# Binding around a strand glutamate of an Aha1-like domain

A glutamate on a β-strand of the target offers a negative charge in otherwise largely hydrophobic surroundings, bordered by helices and loops. The target is an Activator of Hsp90 ATPase homologue 1/2-like C-terminal domain-containing protein from Bacteroidota, and its partner is a 71-residue minibinder.

Target sequence: MIHRIVEKSIMIHVKPEIVWQVFTNARLTRQMGGEYVTDWKTGSAFGWKGLDGRMYTNGKILDLVPGKMIRHDLLNDCNSKEQTAVITYHFHEKQGSTLLQAREEIMYAVTEKQYREVSQGWNAALEAVKQIAEANNIP

Starting binder: RNRADLKVKVELLSEEDGGYKDLLVKINGKKYVVEINVEDLNDASVYDYDTEEEVDDDDAKFFAKVHKSFR

The predicted pose of the binder on its target:
């Protein structure tokens, strides 16, 4: 059951193919502090590995439309099947730019402080994606 | 210096109820302490871990800011 929702968007002044690479290309994700460990197929494992080599998250790809949409969950602990969040990214093309929309559906009760911290984390994440995508634009 | 080539580790050192936290950020062996406002991640101060003097390091701020943001 969804307890809270965080939804943020950011305009990125490069085409969606470049923004997509910020998620899928380890050379770019490492600039954000890690990389996704996945084979990029629906149903496959999906997790963030930091630059220290530690797996920080565990989840699965729930739905995937290459270049347009990523939907995955987060699972609590390696032995648990409890879904703690569902995260959806949409990559909307806007005449050579991308409107990147991120949505997190939080499946447990959170305090207002915890909610604000999640919200600020999304602001930081989207700004980082924007910076990396725009610095690595291939005209 | 290219961020993609950095060896980075970020560790939470402390968190106050007032909304600030201290993060240990290690970059290529160099240790920093970043004090950051969890309600405004642009409000951050960076200190050299060994000397405790405030320094200006954009990479340490960046990795503190995005710590646990990608999931």
């Amino acid at each position: 059951m969804i307890h809270r929702i965080v939804e943020k968007s950011i305009m990125i002044h490069v085409k969606p193919e470049i923004v997509w690479q910020v998620f899928t290309n380890a050379r770019l994700t490492r600039q954000m502090g890690g990389e996704y460990v996945t084979d990029w197929k629906t149903g496959s494992a999906f997790g963030w590995k930091g630059l220290d080599g530690r797996m920080y998250t565990n989840g699965k790809i729930l739905d995937l439309v290459p270049g347009k949409m990523i939907r995955h969950d987060l699972l609590n602990d390696c032995n648990s099947k409890e879904q703690t969040a569902v995260i959806t990214y949409h990559f909307h093309e806007k005449q050579g730019s991308t409107l990147l929309q991120a949505r997190e559906e939080i499946m447990y009760a959170v305090t207002e402080k915890q909610y604000r911290e999640v919200s600020q984390g999304w602001n930081a994440a989207l700004e980082a994606v924007k910076q990396i995508a725009e610095a690595n634009n291939i005209p | 210096r290219n961020r993609a080539d950095l060896k980075v580790k970020v560790e939470l050192l402390s968190e106050e109820d007032g909304g600030y936290k201290d993060l240990l950020v290690k970059i290529n062996g160099k240790k920093y302490v970043v004090e950051i406002n969890v309600e405004d991640l642009n409000d951050a101060s960076v200190y050299d871990y060994d000397t405790e003097e405030e320094v200006d390091d954009d990479d340490a701020k960046f990795f503190a800011k995005v710590h646990k943001s990608f999931r």

All structures and outcomes here are model predictions, and experiments might show different effects on binding. Each variant is built on and compared with the reference, the best design up to that point.

## The C-terminal residue and the contacts near Leu51

The first variant is Arg71→Phe. The binder's terminal arginine forms a salt bridge with that glutamate, target Glu104, rests against Thr57 and Leu74, and hydrogen-bonds through its backbone to His72. The modelled interface deteriorates sharply, leaving no reliable placement for the binder. A phenyl ring cannot pair with a carboxylate, which probably explains the loss.

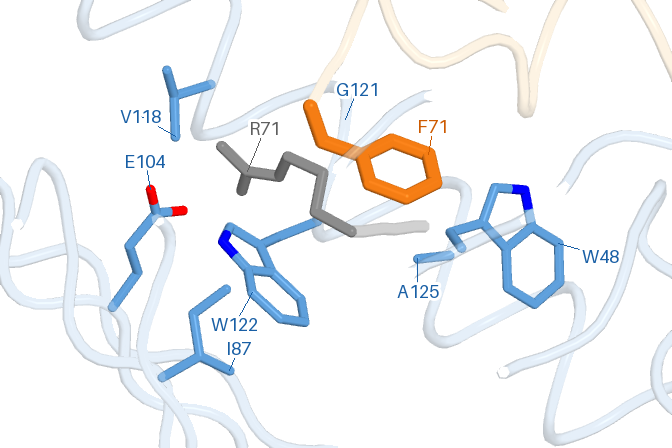
Arg71→Phe overlaid on the reference near target Trp48, Ile87 and Glu104, with the old side chain gray, the new one orange and target residues blue. The close-ups each come from a single predicted structure, whose polar contacts are dashed; the text counts only contacts that most of the models share.

In Leu6→Gln + Val8→Phe, the binder's leucine only grazes target Arg30 and Leu51, while its valine, on the first strand, lies against Leu51. The pair is expected to hurt badly, and no dependable pose emerges. The ring may be too bulky, though the glutamine could also be responsible.

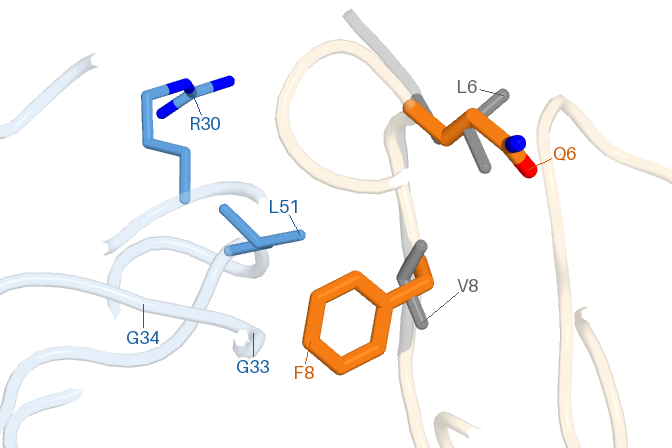
Leu6→Gln + Val8→Phe overlaid near target Arg30, Gly33 and Leu51.

Next comes Leu6→Ile + Glu16→Arg + Glu39→Asp + Phe63→Leu. Binder Leu6 and Glu16 make marginal contacts, Glu39 pairs with target Arg116, and helical Phe63 covers target Gly33 and Leu51. The modelled interface deteriorates severely, with no settled pose. A shorter acid and a smaller hydrophobe could each weaken a contact, but their effects cannot be separated.

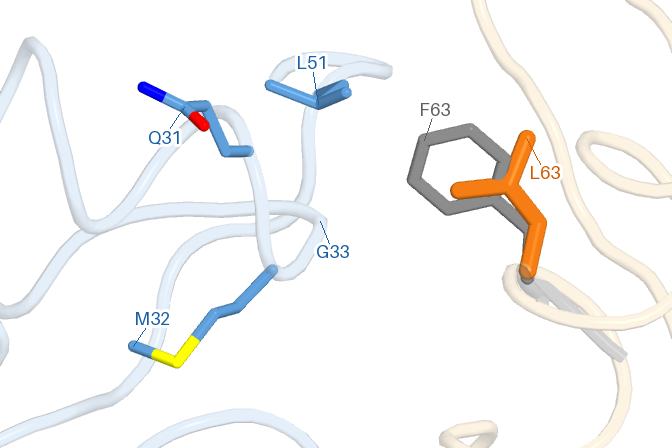
Phe63→Leu overlaid beside target Met32, Gly33 and Leu51.

## The helices around Met32 and Ala125

Ala4→Ser + Ser69→Ala changes two binder loop residues. Ala4 touches target Arg27 and makes a backbone hydrogen bond to Arg30, while Ser69 contacts Gly121 and Ala125 and hydrogen-bonds to the Gly121 backbone. This is expected to hurt. Ser4 keeps the Arg30 bond, but Ala69 retains only Ala125. Losing the hydroxyl may cost more than a new salt bridge from binder Lys21 to target Glu117 returns.

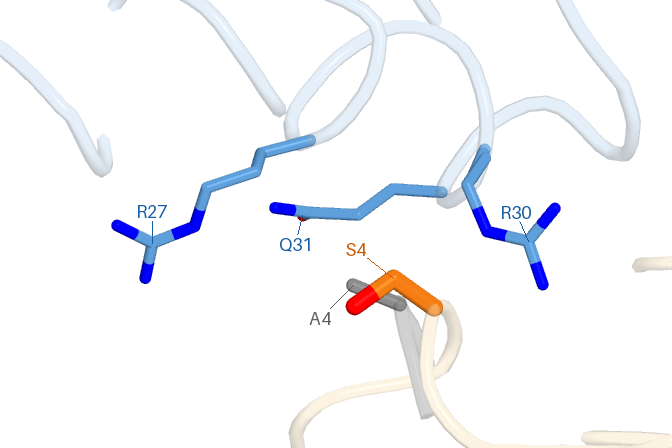
Ala4→Ser beside target Arg27, Arg30 and Gln31.

Val66→Met alters a binder helix residue that scarcely reaches target Met32, Ala124 and Ala128. The modelled interface improves, and this variant becomes the reference. Met66 settles against Met32 and Ala124, probably because its longer, flexible side chain spans a hydrophobic gap. The gain comes despite a shifted pose that loses the Ser69 and Arg71 hydrogen bonds to Gly121 and His72, and the Phe62 contact with Ala128.

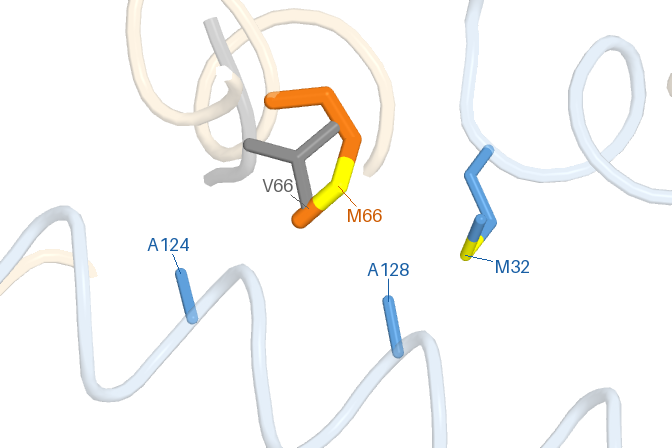
Val66→Met among target Met32, Ala124 and Ala128.

## The binder's loops and the Glu117 helix

In this reference, binder Ala4 has no lasting contact and Val38 just brushes target Glu117. With Ala4→Gln + Val38→Tyr, the modelled interface deteriorates markedly. Gln4 reaches target Arg30 and Gln31, and Tyr38 meets Glu117, but the pose moves and brings binder Glu39 close to Glu117. Repulsion between these acids may offset the added contact.

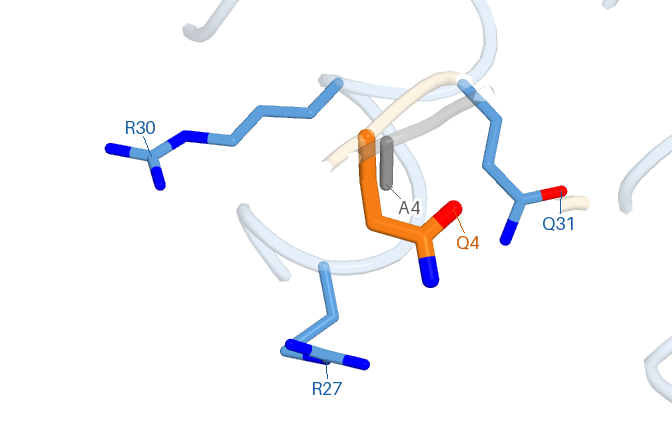
Ala4→Gln near target Arg27, Arg30 and Gln31.

Leu6→Gly removes a binder loop side chain that now makes no consistent contact. It is expected to hurt greatly, and the binder cannot be placed with confidence. Contacts do not explain this, although glycine might loosen the loop.

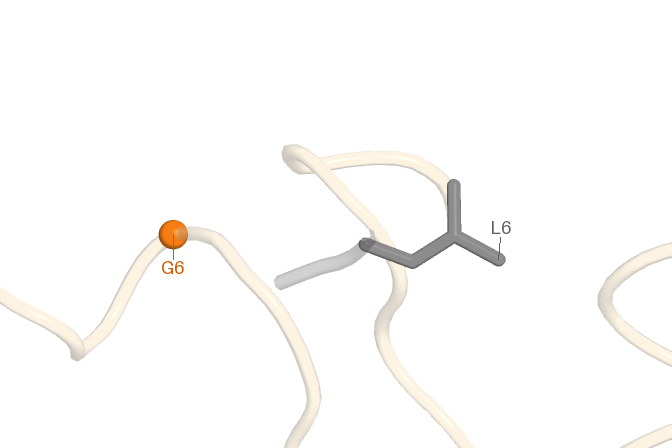
Leu6→Gly overlaid on the reference, with no target residue close enough to draw.

Of the binder residues in Val10→Lys + Asp40→Tyr + His67→Ile + Arg71→Lys, only the arginine steadily engages the target, at Leu74 and Glu104. The modelled interface deteriorates drastically and has no well-defined pose. The change at 71 is the obvious suspect, but this variant cannot single it out.

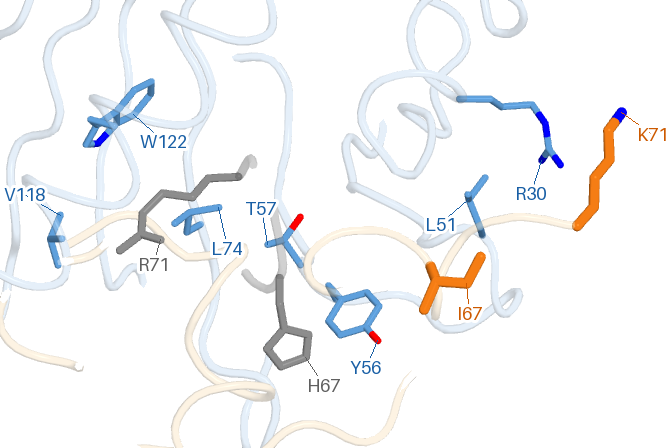
His67→Ile + Arg71→Lys overlaid near target Tyr56, Thr57 and Leu74.

Leu41→Phe + Phe70→Met starts from a binder leucine that skims target Gln120 and a phenylalanine seated against target Met32, Trp48 and Ala125. Together they are expected to help, and both enter the reference. Phe41 lies across Glu117, Gln120 and Gly121, with a backbone hydrogen bond to Gln120. Met70 keeps the old contacts and adds Tyr36. As the pose adjusts, binder Glu16 and Lys21 pair with target Lys113 and Glu117, and binder Glu39 hydrogen-bonds to Gln120. A broad ring plausibly suits the flat helix surface at Gly121, and a flexible chain the aromatic pocket, but neither change can take sole credit.

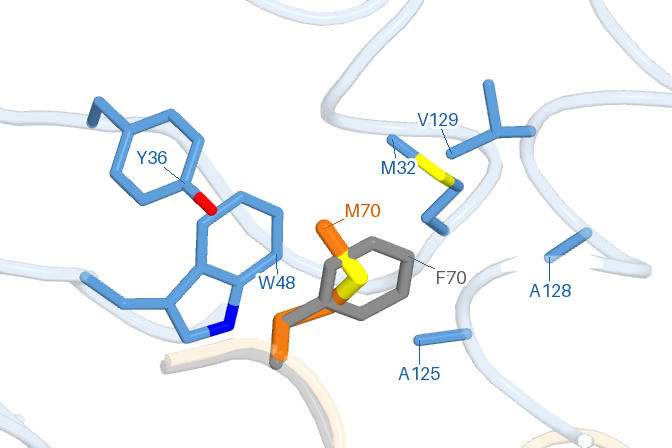
Phe70→Met among target Met32, Tyr36, Trp48 and Ala125.

In Asn2→Gln + Arg3→Leu + Asp40→Glu + Phe41→Tyr, the first three binder residues make only glancing contacts, whereas Phe41 covers the target helix at Gln120. The modelled interface deteriorates steeply, and no credible pose remains. The added hydroxyl might fit poorly, but the other changes confound that reading.

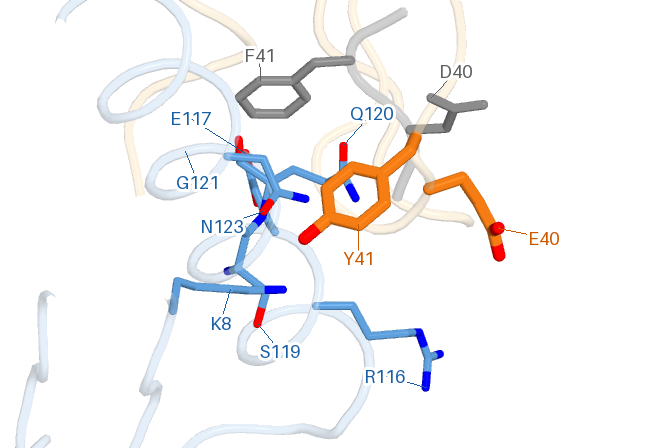
Asp40→Glu + Phe41→Tyr overlaid near target Glu117, Gln120 and Gly121.

## The binder's strands and the Glu104 pocket

Val8→Tyr + Gly19→Asp changes two binder strands. Val8 touches target Leu51 and shares a backbone hydrogen bond with Asp52, while Gly19 has no stable partner. The combination is expected to hurt. Tyr8 contacts Leu51 and hydrogen-bonds to the Gly33 backbone, and Asp19 pairs with target Lys113. Binder His67 and Lys68 also gain contacts. However, the Asp52 bond disappears, as do the binder-to-target contacts Ala4–Arg30, Glu16–Lys113 and Phe63–Leu51. The tyrosine may be displacing its neighbours.

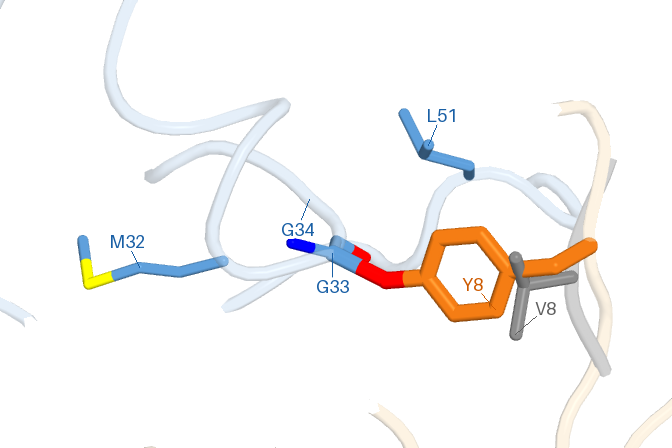
Val8→Tyr beside target Met32, Gly33 and Leu51.

Lys21→Leu + Phe41→Gln + Ser69→Gly + Arg71→Met replaces the binder's salt bridges to target Glu117 and Glu104, along with both residues lying over Gly121. The modelled interface deteriorates heavily, and the binder sits in a different pose. Leu21 meets target Asp52, Gln41 and Gly69 contribute little contact, and Met71 moves to Tyr36, Tyr89, Trp122 and Ala125. Too few anchors probably remain to hold the former arrangement.

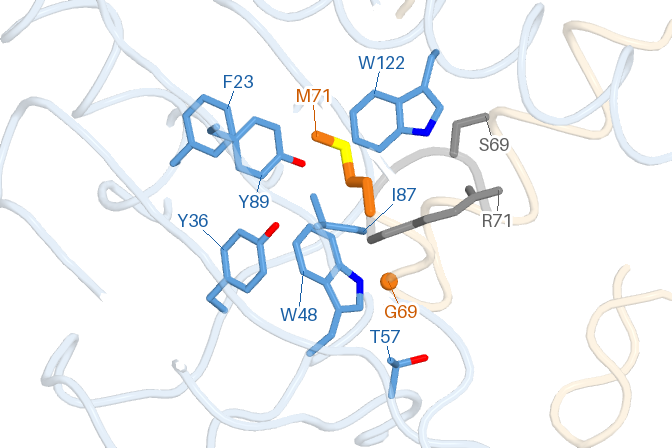
Ser69→Gly + Arg71→Met near target Tyr36, Trp48, Tyr89 and Trp122.

Arg71→Lys now appears alone, where the arginine contacts target Leu74 and Ile87 and pairs with Glu104. The change is expected to hurt severely, with no trustworthy pose. Positive charge alone therefore seems insufficient. Arginine's reach and its flat guanidinium group, which can donate several hydrogen bonds, probably matter too.

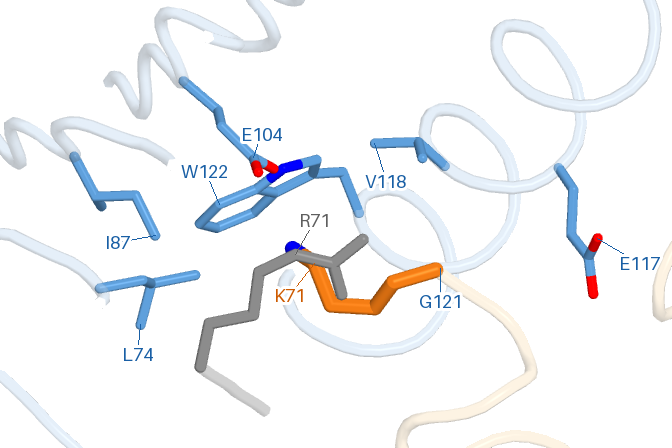
Arg71→Lys overlaid near target Leu74, Ile87 and Glu104.

## The rim of the interface

In Ala4→Gly + Glu16→Lys + Val38→Ala + Glu52→Lys, binder Ala4 contacts target Arg30 and Gln31, Glu16 pairs with Lys113, and Val38 touches Lys113 and Glu117. Binder Glu52 makes no regular contact. The modelled interface improves, and all four changes pass into the reference. Gly4 keeps the backbone bond to Arg30, Ala38 still touches Glu117, and binder Asn2 gains Gln31. Neither lysine engages the target, and both the Glu16–Lys113 salt bridge and the Glu39–Gln120 hydrogen bond go. The contacts offer no clear explanation, though smaller rim residues might ease the fit.

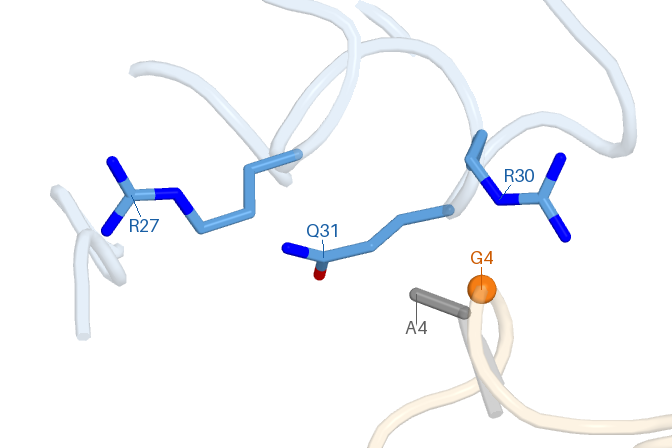
Ala4→Gly beside target Arg27, Arg30 and Gln31.

Ala38→Tyr + Asp40→Glu enlarges binder residues that touch target Glu117 and graze Gln120, respectively. The modelled interface deteriorates sharply, and the pose becomes uncertain. Both Tyr38 variants fare badly, suggesting limited room, but the tyrosine is never tested alone.

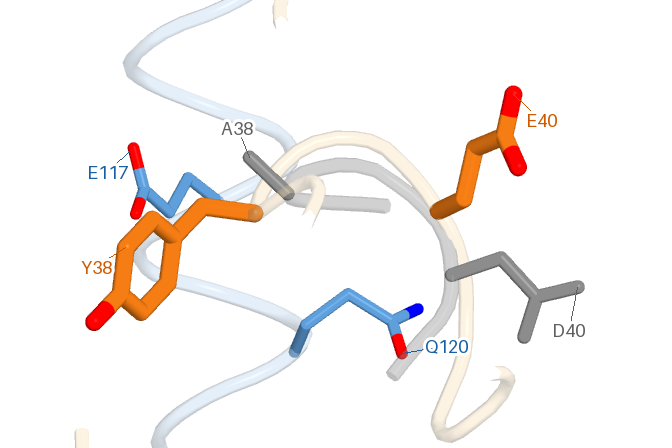
Ala38→Tyr + Asp40→Glu overlaid near target Glu117 and Gln120.

## The hydrophobic contacts at Leu51 and Trp48

Val8→Leu adds one carbon to the binder residue resting on target Leu51. It is expected to hurt a great deal. The pose shifts, Leu8 holds no steady contact, and binder Asn2, Lys9 and Phe63 lose target Gln31, Asp52 and Leu51, respectively. Together with the phenylalanine and tyrosine variants, this suggests that compact, β-branched valine suits both the strand and the available space.

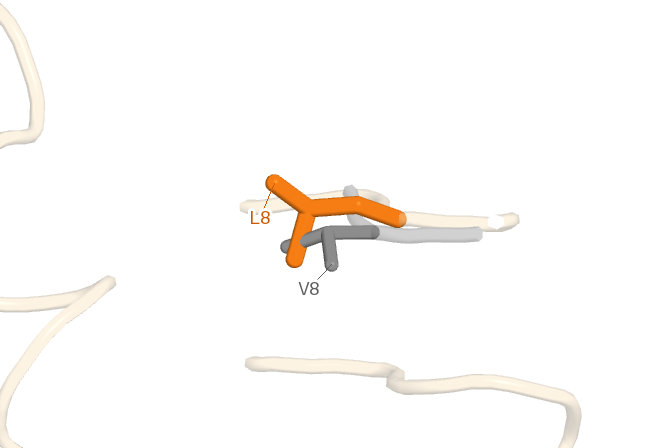
Val8→Leu with the old binder laid onto the new pose and no target residue near enough to draw.

Met70→Tyr changes the binder residue nestled against target Met32, Trp48 and Ala125. The modelled interface deteriorates greatly, without a convincing pose. Phenylalanine occupied this pocket in earlier references, so the hydroxyl's extra length and polarity are likelier problems than the ring alone.

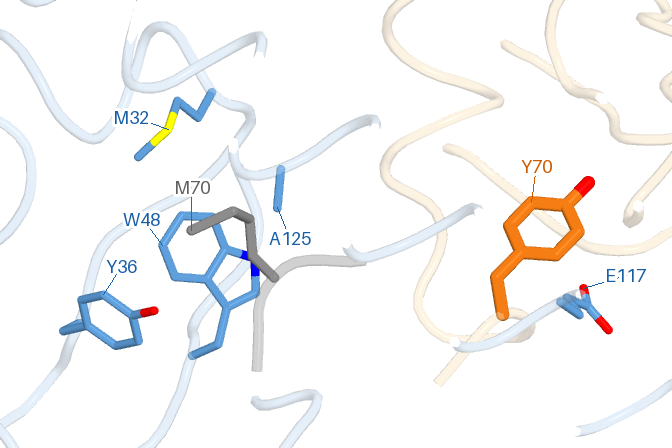
Met70→Tyr overlaid among target Met32, Tyr36, Trp48 and Ala125.

## What the target wants from a binder

The best design carries Ala4→Gly + Glu16→Lys + Val38→Ala + Leu41→Phe + Glu52→Lys + Val66→Met + Phe70→Met. Its modelled interface is confidently predicted and far better than the starting one.

Final binder: RNRGDLKVKVELLSEKDGGYKDLLVKINGKKYVVEINAEDFNDASVYDYDTKEEVDDDDAKFFAKMHKSMR

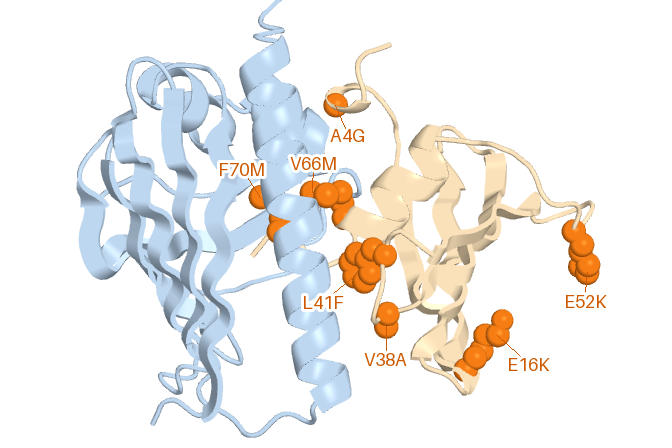
The final complex, with the target pale blue, the binder pale orange and side chains that differ from the start as orange spheres.

The predictions favor arginine at binder position 71, paired with target Glu104, and flexible hydrophobic side chains nearby: Met66 against target Met32, Ala124, Ala125 and Ala128, and Met70 against Met32 and Trp48. They also favor binder Phe41 across target Gln120 and Gly121, though its benefit is seen only together with Met70, and compact Val8 at target Leu51.

Binder Phe62 and Phe63 complete the hydrophobic face, Ser69 rests on target Gly121, and binder Lys21 and Glu39 pair with target Glu117 and Arg116. None of these is tested alone. The preference for small residues at binder positions 4 and 38 likewise rests on combined changes.

The predictions argue against replacing Arg71, even with lysine, against enlarging Val8, and against tyrosine at 70 or glycine at 6. Extra contacts at the rim are not expected to help when they unsettle the rest of the interface.